Designing an antibody Fv against a Salmonella enterica DUF3839 domain-containing protein

Target sequence: MTRNTIMKVNAAIRWHQQGEALKNNLENIACQCCDEDKEGDVYEIAMLIDHVNNGKKLKQIKLTLPGFAK

Starting heavy chain (HC) and light chain (LC), each numbered sequentially: VH: QVQLVESGGGVVQPGRSLRLSCAASGFTFSDYGMHWVRQTPDRGLEWVAIIRYDGSEKFYADSVKGRFTISRDNYKNTLYLQMNSLRAEDTAVYFCARSNRPKRKFTPIAYWGQGTLVTVSS VL: DIQMTQSPSTLSASVGDRVTITCRASQSIIRFLAWYQQKPGKAPKLLIYKSSNLQTGVPSRFSGSGSGTEFTLTISGLQPDDFVTYYCLQYRPPYTFGQGTKVEIK

Modelled complex:
């Protein structure tokens, strides 16, 4: 996922934690990614939605800062 | 005002090739993704292929992958479908169709031509 | 490829009825589902996109709902022109149509 998409996903996880509200917010983020031609991000968010549908909680996604690669 | 006119349909023998054309007018052709969709009375609508507005990417249904090629000429405002190794099950009405929104992959089909009949028969 | 299962295949109803048509995707398509109407001898017409967004010029008796893998088209107060065939389309590439639902007069 791109950095801006990760930030939006992490915000949704922070505010909603689980359930239908989190799922709906992730679907909205995926629709925005579709409008921006970020197809890889759409696919990855779809997998996160599947996690929520299986009753699993999502964790914050790590951001990798530019210029600090290991 | 959006107009899509298919041509090139006809009767061909199995194993032969046919090329469909679609003349587009009433919109900026080079801004929109284009599709081929086919239909039979017993199988209904079947999506066949999409080509991006600039021709940079193409996607195919599994049923036609390796046999059909979608292409476009943005100077002539024309969409093409090259159909090789035709089979009886390829018999259908073929529609040329345009995406709803410009420059998007994740957008529905909004405008359709009248269709051209392809019959693959001995 | 994502398979779409549309049900029922045929639906009998009367003018004024409320009917529901269902499509189910083999994997999440988020909200990337459209509904089409097709009259005999005509090209399909887009009714609804993004699961619930009504296309311009489509009567408000048509409505859609759903997300993920389960989607419905509802027609409230069937009119004589509505006794035709309906298709869903998932539009996560590669695209896939449902098998269609013919709505017939009872």
């Amino acid at each position: 996922m791109t950095r801006n998409t990760i930030m939006k996903v992490n915000a949704a996880i922070r505010w909603h934690q689980q359930g239908e509200a989190l799922k709906n917010n992730l679907e909205n983020i995926a629709c925005q990614c579709c409008d921006e031609d970020k197809e890889g991000d759409v696919y990855e968010i779809a997998m996160l939605i599947d996690h929520v549908n299986n009753g699993k909680k999502l964790k914050q996604i790590k951001l990798t800062l530019p210029g600090f690669a290991k | 005002q959006v107009q899509l006119v298919e041509s090139g349909g006809g009767v061909v023998q199995p194993g032969r090739s046919l090329r469909l054309s679609c003349a587009a007018s009433g919109f900026t052709f080079s801004d929109y993704g284009m599709h081929w969709v086919r239909q039979t009375p017993d199988r209904g609508l079947e999506w066949v292929a999409i080509i991006r507005y600039d021709g940079s990417e193409k996607f195919y249904a599994d049923s036609v992958k390796g046999r059909f090629t979608i292409s476009r000429d943005n100077y002539k405002n024309t969409l093409y479908l090259q159909m090789n190794s035709l089979r009886a099950e390829d018999t259908a009405v073929y529609f040329c169709a345009r995406s709803n929104r410009p420059k998007r992959k994740f957008t529905p089909i909004a405008y359709w031509g009248q269709g051209t009949l392809v019959t693959v028969s001995s | 490829d994502i398979q779409m299962t549309q049900s029922p295949s045929t639906l009998s109803a009367s003018v004024g009825d409320r009917v529901t048509i269902t499509c189910r995707a083999s994997q999440s398509i988020i909200r990337f589902l459209a509904w089409y109407q097709q009259k005999p001898g005509k090209a399909p017409k887009l009714l609804i996109y993004k699961s619930s967004n009504l296309q311009t010029g489509v009567p408000s008796r048509f409505s859609g709902s759903g997300s993920g893998t389960e989607f419905t088209l509802t027609i409230s107060g069937l009119q004589p022109d509505d006794f035709v065939t309906y298709y869903c389309l998932q539009y996560r590439p590669p695209y896939t149509f449902g098998q269609g639902t013919k709505v017939e007069i009872k």

All structures and outcomes here are computed predictions, and none has been tested in the laboratory.

1. What happens if HC position 106, in CDR-H3, goes from F to H? The phenylalanine packs against target E39 and V42. The swap is predicted to weaken binding. The model cannot place this candidate reliably, but a smaller, more polar ring may be a poorer cover for the nonpolar surface there.

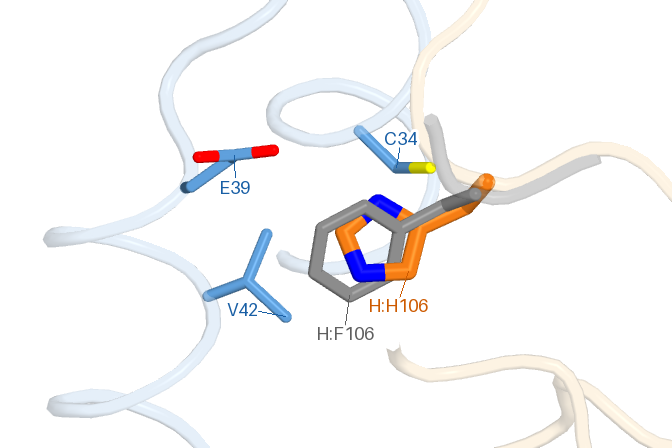
HC F to H at position 106, laid onto the earlier design's pose near target C34, E39 and V42, with the old side chain gray, the new one orange and target residues blue. These views use one predicted model apiece and draw its polar contacts as dashes; the text follows the consensus of the predictions, so the two can differ.

2. What about two LC swaps, R to G at position 31 in CDR-L1 and R to S at position 92 in CDR-L3? R31 hydrogen-bonds to target N28 and rests on target C31, while R92 grazes target A46. Together they are predicted to weaken binding, and no dependable pose emerges. Losing two positive charges against an acidic surface is a plausible cause, though either swap could be responsible.

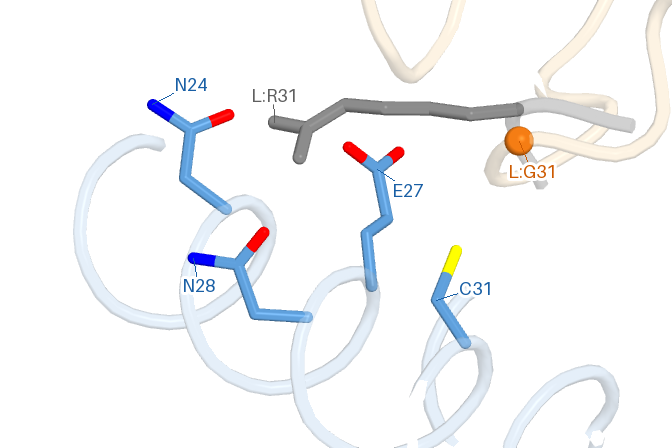
LC R to G at position 31, with target N24, E27, N28 and C31.

3. How does the design respond to I to P at LC position 30 with R to K at LC position 31? I30 lies against target E27, A30, A46 and I49, and R31 meets target N28 and C31. The pair is predicted to strengthen binding, and this becomes the best design so far. The pose shifts: P30 sits on target A30 and V42, while K31 lies along target C31 and C34 and forms a salt bridge with target D35. Target E39 gains a salt bridge from HC R104 and packing from LC F32, LC R92 settles on target Y43, and HC F106 leaves target V42. The compact proline and the new charge pairs may let the loops seat better, but this candidate cannot divide the credit between the swaps.

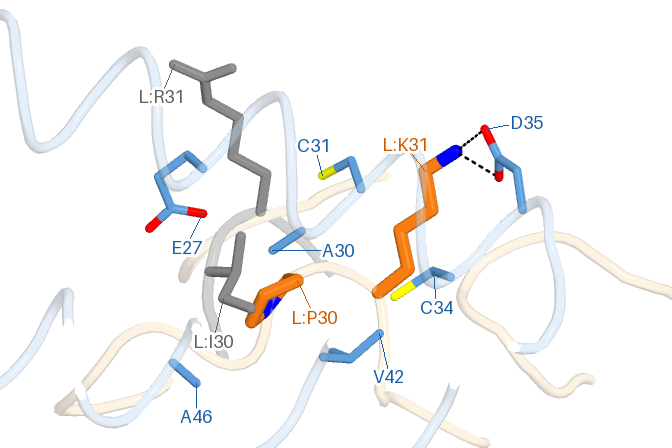
LC I to P at position 30 and R to K at position 31, with target E27, A30, C31, C34, D35, V42 and A46.

4. With those two swaps carried forward, what does F to D at HC position 106 do? The ring now packs on target E39 and Y43. This swap is predicted to weaken binding sharply. There is no trustworthy pose to inspect, but aspartate likely gives up the aromatic packing while putting a negative charge beside the target's glutamate.

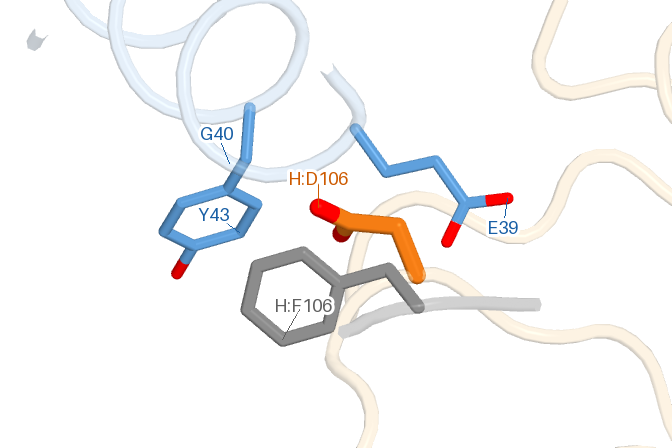
HC F to D at position 106, with target E39, G40 and Y43.

5. What if LC position 30 returns from P to I, with K31 left in place? The proline touches target A30 and V42. The reversal is predicted to weaken binding, and the pose becomes uncertain. Since only one residue changes, proline itself appears to matter alongside K31, perhaps because it stiffens the loop or fits the shifted pose more closely.

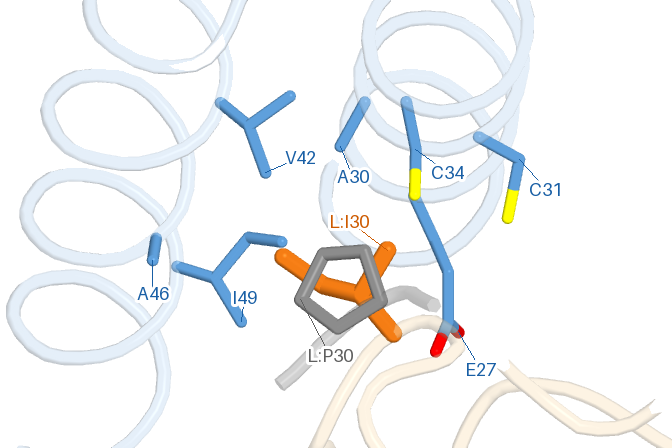
LC P to I at position 30, with target E27, A30, C31, C34, V42, A46 and I49.

6. How does S to A at LC position 28 fare? This CDR-L1 serine hydrogen-bonds to target E27. Alanine is predicted to weaken binding. Its contacts cannot be read with confidence, but the side chains differ only by a hydroxyl, so the lost hydrogen bond is the likely reason.

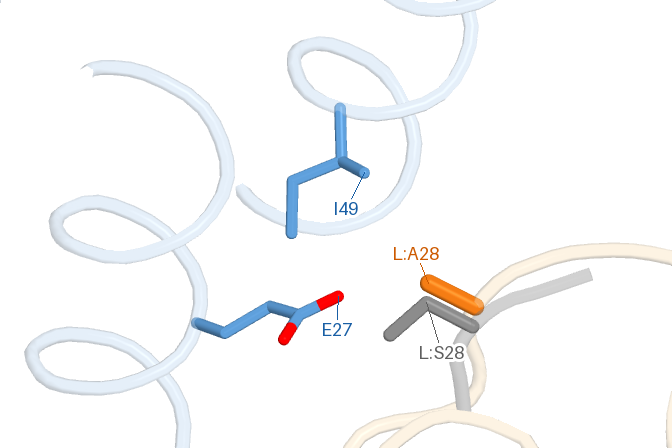
LC S to A at position 28, with target E27 and I49.

7. And S to K at LC position 28, replacing that same hydrogen-bonding partner of target E27? Lysine is predicted to weaken binding greatly, leaving no reliable pose. Although its charge complements glutamate, it may be too long for a spot where a short hydroxyl-bearing side chain fits.

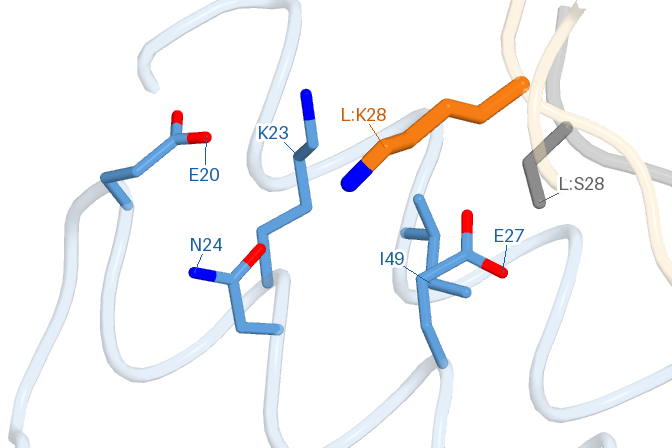
LC S to K at position 28, laid onto the earlier design's pose near target E20, K23, N24, E27 and I49.

8. What comes of F to K at HC position 106, where the ring rests on target E39 and Y43? The swap is predicted to weaken binding substantially, and the model finds no convincing placement. Histidine and both signs of charge have now fared worse than phenylalanine, which suggests that this position depends on a broad nonpolar ring.

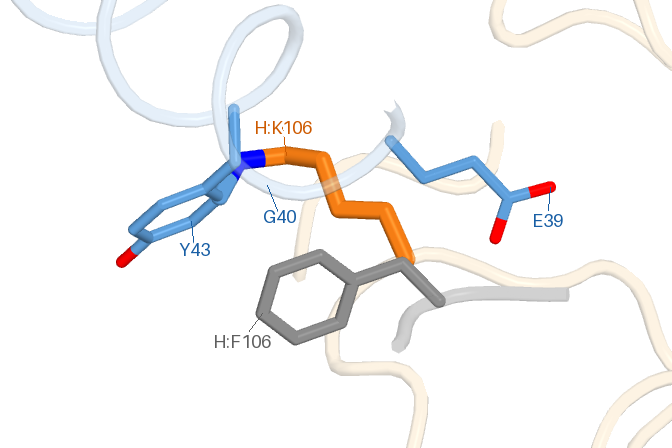
HC F to K at position 106, with target E39, G40 and Y43.

9. What follows from F to Q at HC position 59 together with S to L at LC position 28? F59, in CDR-H2, only brushes target Y43, while S28 holds its hydrogen bond to target E27. The combination is predicted to weaken binding by a wide margin, with the pose unresolved. Leucine cannot make serine's hydrogen bond, which fits the earlier results at that position, but the HC swap may also contribute.

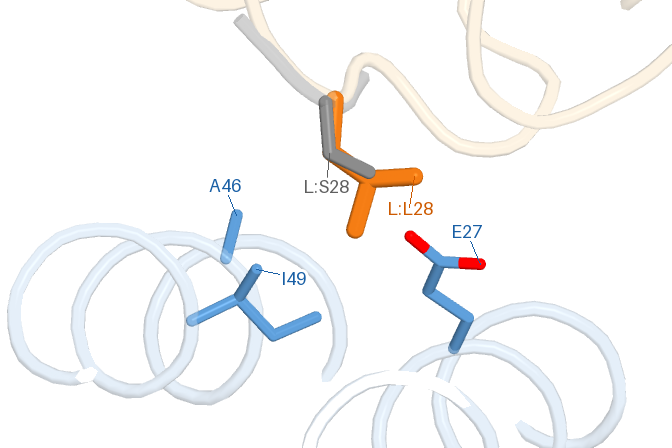
LC S to L at position 28, with target E27, A46 and I49.

10. What is the effect of K to R at HC position 105? This CDR-H3 lysine makes only glancing contact with target E39. Arginine is predicted to strengthen binding and is kept in the best design so far. It lightly touches target E39 and G40, too little change to explain the gain. Its more widely spread positive charge may suit the acidic surroundings.

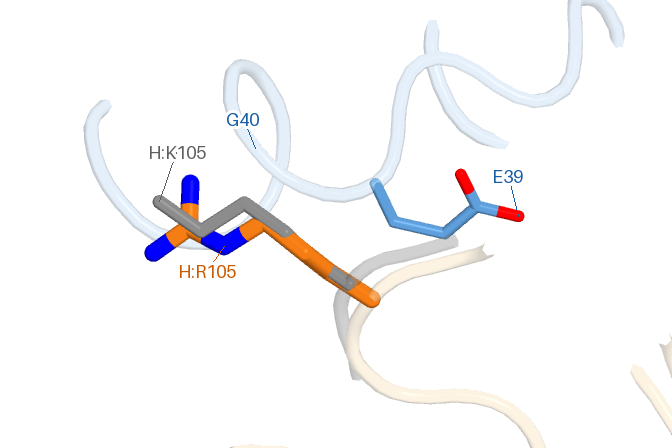
HC K to R at position 105, with target E39 and G40.

11. How do S to A at LC position 28 and P to V at LC position 30 work together? S28 hydrogen-bonds to target E27 and now also packs on target I49, while P30 sits on target A30 and V42. The pair is predicted to weaken binding markedly, and the model cannot settle on a pose. Alanine was already unfavorable alone in an earlier design. Losing proline's constraint on the loop may add to the cost, though valine is not tested separately.

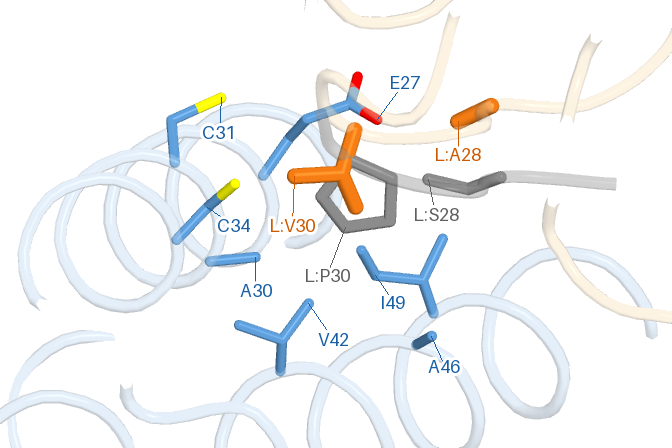
LC P to V at position 30 and S to A at position 28, with target E27, A30, C31, C34, V42, A46 and I49.

12. What does Q to N at LC position 27 change? The glutamine, in CDR-L1, just reaches target D50. This swap is predicted to strengthen binding, so it joins the best design so far. N27 forms a hydrogen bond with target D50. With one less methylene group, asparagine probably holds its amide in a better position to meet the carboxylate.

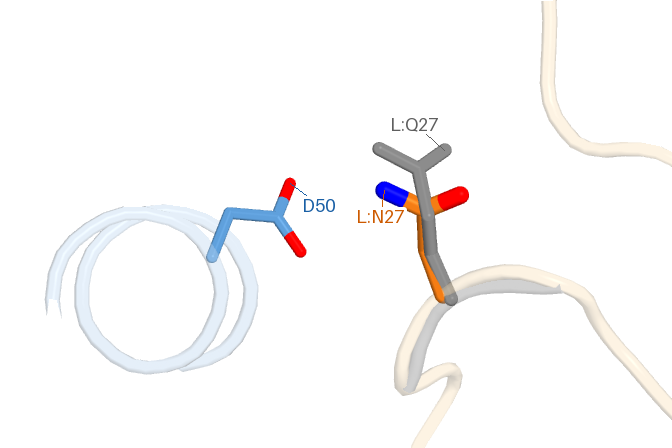
LC Q to N at position 27, with target D50.

13. What happens with P to Y at LC position 93, in CDR-L3? The proline packs against target Y43. Tyrosine is predicted to weaken binding severely. The new ring hardly meets target Y43, and HC R104 stops packing on target E39. HC R101 gains a salt bridge to target E39 and LC K50 a hydrogen bond to the backbone of target C34, but these do not compensate. Proline probably supplies both a close fit and a loop shape that the bulkier residue cannot.

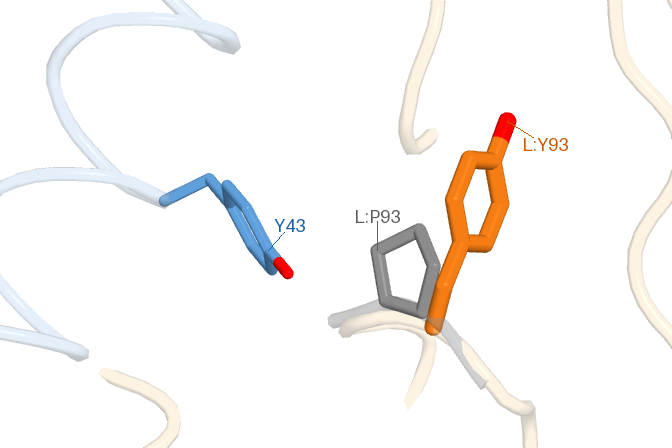
LC P to Y at position 93, with target Y43.

14. What about T to K at HC position 107 with F to N at LC position 32? T107, in CDR-H3, skims target E39, while F32, in CDR-L1, packs on target C34, E39 and V42. Together the swaps are predicted to weaken binding. K107 forms salt bridges with target D37 and E39 and packs on the latter, but N32 keeps only faint contact with target C34 and V42. The lost aromatic packing may outweigh the new charge pairs, although neither swap is tested alone.

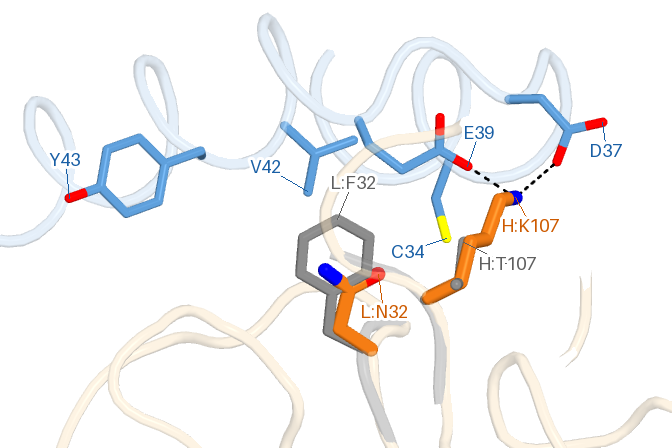
LC F to N at position 32 and HC T to K at position 107, with target C34, D37, E39, V42 and Y43.

15. How does P to L at LC position 30 turn out? Proline now rests on target A30, V42 and A46. Leucine is predicted to weaken binding considerably and yields no credible pose. Taken with the isoleucine result, this suggests that being hydrophobic is not enough, and that proline's compact shape or rigid backbone is what counts.

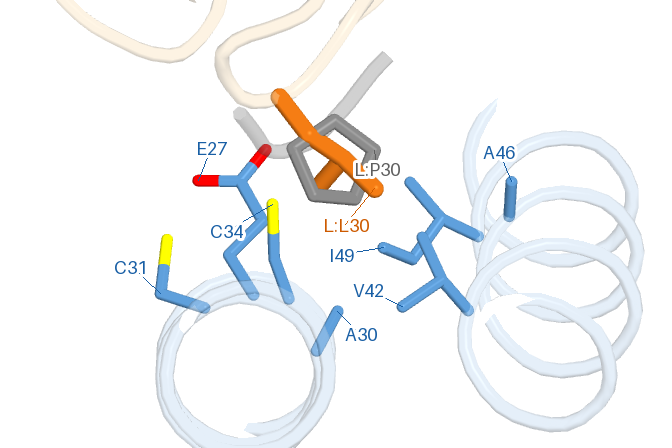
LC P to L at position 30, with target E27, A30, C31, C34, V42, A46 and I49.

16. What does R to G at HC position 104 do? This CDR-H3 arginine packs on target D37 and E39, hydrogen-bonds to the backbone of the first and forms a salt bridge with the second. The swap is predicted to leave binding about the same, and the best design so far keeps its arginine. G104 scarcely contacts target E39, but HC R101 now packs on target D37 and makes a salt bridge with target E39. The neighboring arginine seems able to stand in.

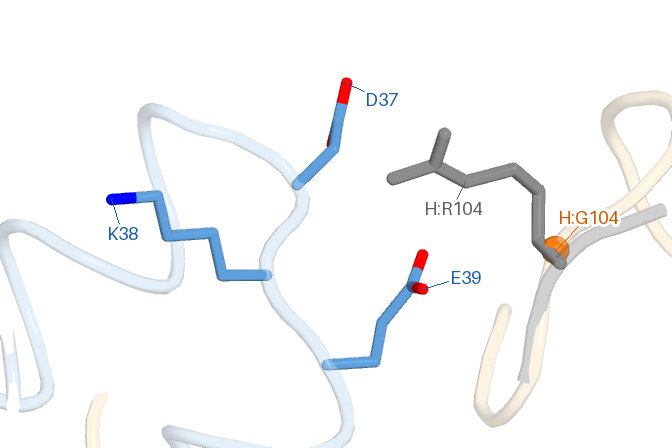
HC R to G at position 104, with target D37, K38 and E39.

17. What if LC position 31 goes from K to F? The lysine lies along target C31 and C34 and ends in a salt bridge to target D35. Phenylalanine is predicted to weaken binding a great deal. Its placement is uncertain, but a bulky neutral ring cannot pair with aspartate and may fit poorly where a slender chain lay.

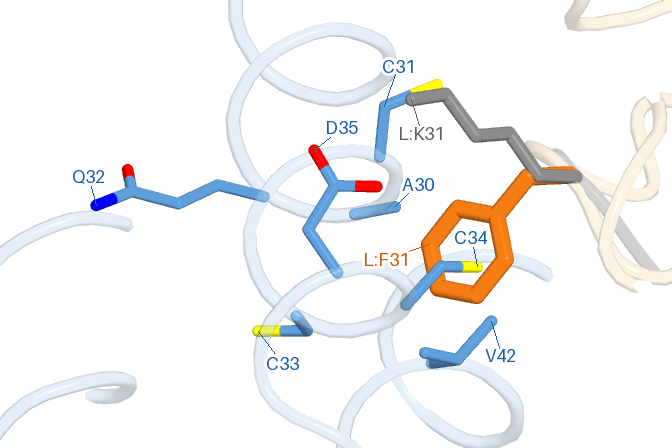
LC K to F at position 31, laid onto the earlier design's pose near target A30, C31, Q32, C33, C34, D35 and V42.

18. What results from K to D at LC position 31 with K to H at LC position 50? K31 packs on target C31 and C34 and pairs with target D35, while K50, in CDR-L2, forms a salt bridge with target D37. The pair is predicted to weaken binding heavily. D31 stays on target C31 but now pairs with target K38, against which H50 and LC F32 also pack. F32 leaves target C34, HC R101 loses its salt bridge to target D37, and HC R104 moves its backbone hydrogen bond from target D37 to D35 while packing on target E36. Removing two positive charges and adding a negative one probably disrupts the fit to this acidic stretch, though the swaps cannot be judged separately.

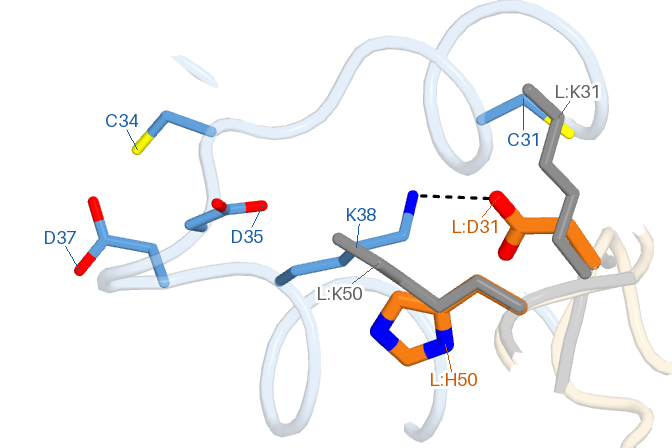
LC K to D at position 31 and K to H at position 50, with target C31, C34, D35, D37 and K38.

The best design overall is candidate 12. It carries Q to N at LC position 27, I to P at LC position 30, R to K at LC position 31 and K to R at HC position 105. It is predicted to bind far more strongly than the starting design, with moderate confidence in the modelled interface.

Final sequence: VH: QVQLVESGGGVVQPGRSLRLSCAASGFTFSDYGMHWVRQTPDRGLEWVAIIRYDGSEKFYADSVKGRFTISRDNYKNTLYLQMNSLRAEDTAVYFCARSNRPKRRFTPIAYWGQGTLVTVSS VL: DIQMTQSPSTLSASVGDRVTITCRASNSIPKFLAWYQQKPGKAPKLLIYKSSNLQTGVPSRFSGSGSGTEFTLTISGLQPDDFVTYYCLQYRPPYTFGQGTKVEIK

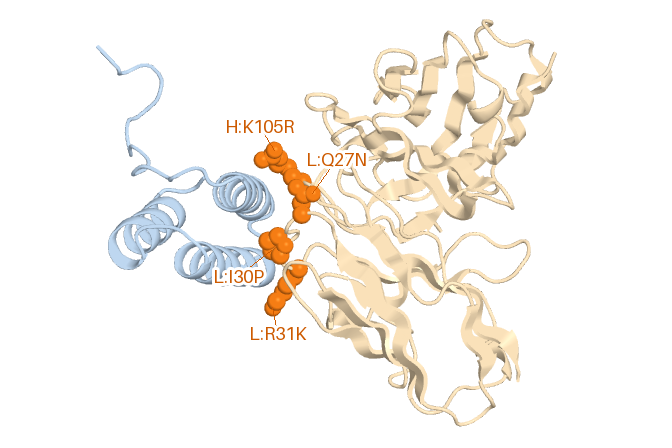
The whole final complex, with the target pale blue, the binder pale orange and the side chains that differ from the start as orange spheres.

So what does this target want from a binder? On its helices, the predictions favor close, well-shaped packing: a proline at LC position 30 against target A30, V42 and A46, and a proline at LC position 93 and a phenylalanine at HC position 106 against target Y43. LC F32 covers target C34, E39 and V42 and also looks worth keeping, though it was changed only as part of a pair.

Around that packing, the predictions favor partners for the target's acidic residues. Short hydrogen-bonding side chains suit two spots, with LC S28 meeting target E27 and LC N27 meeting target D50. Long positive side chains serve elsewhere: LC K31 pairs with target D35, LC K50 and HC R101 with target D37, HC R104 with target E39, and LC R92 with target D50. Arginine is preferred to lysine at HC position 105, while HC R104 appears dispensable when HC R101 can take over.

The predictions argue against polar or charged residues at HC position 106, larger side chains in place of either proline, loss of the hydroxyl at LC position 28, and an aromatic or probably an acidic residue at LC position 31. Even on this acidic surface, they favor positive charge only where it fits without displacing a packed ring or a well-placed hydrogen bond.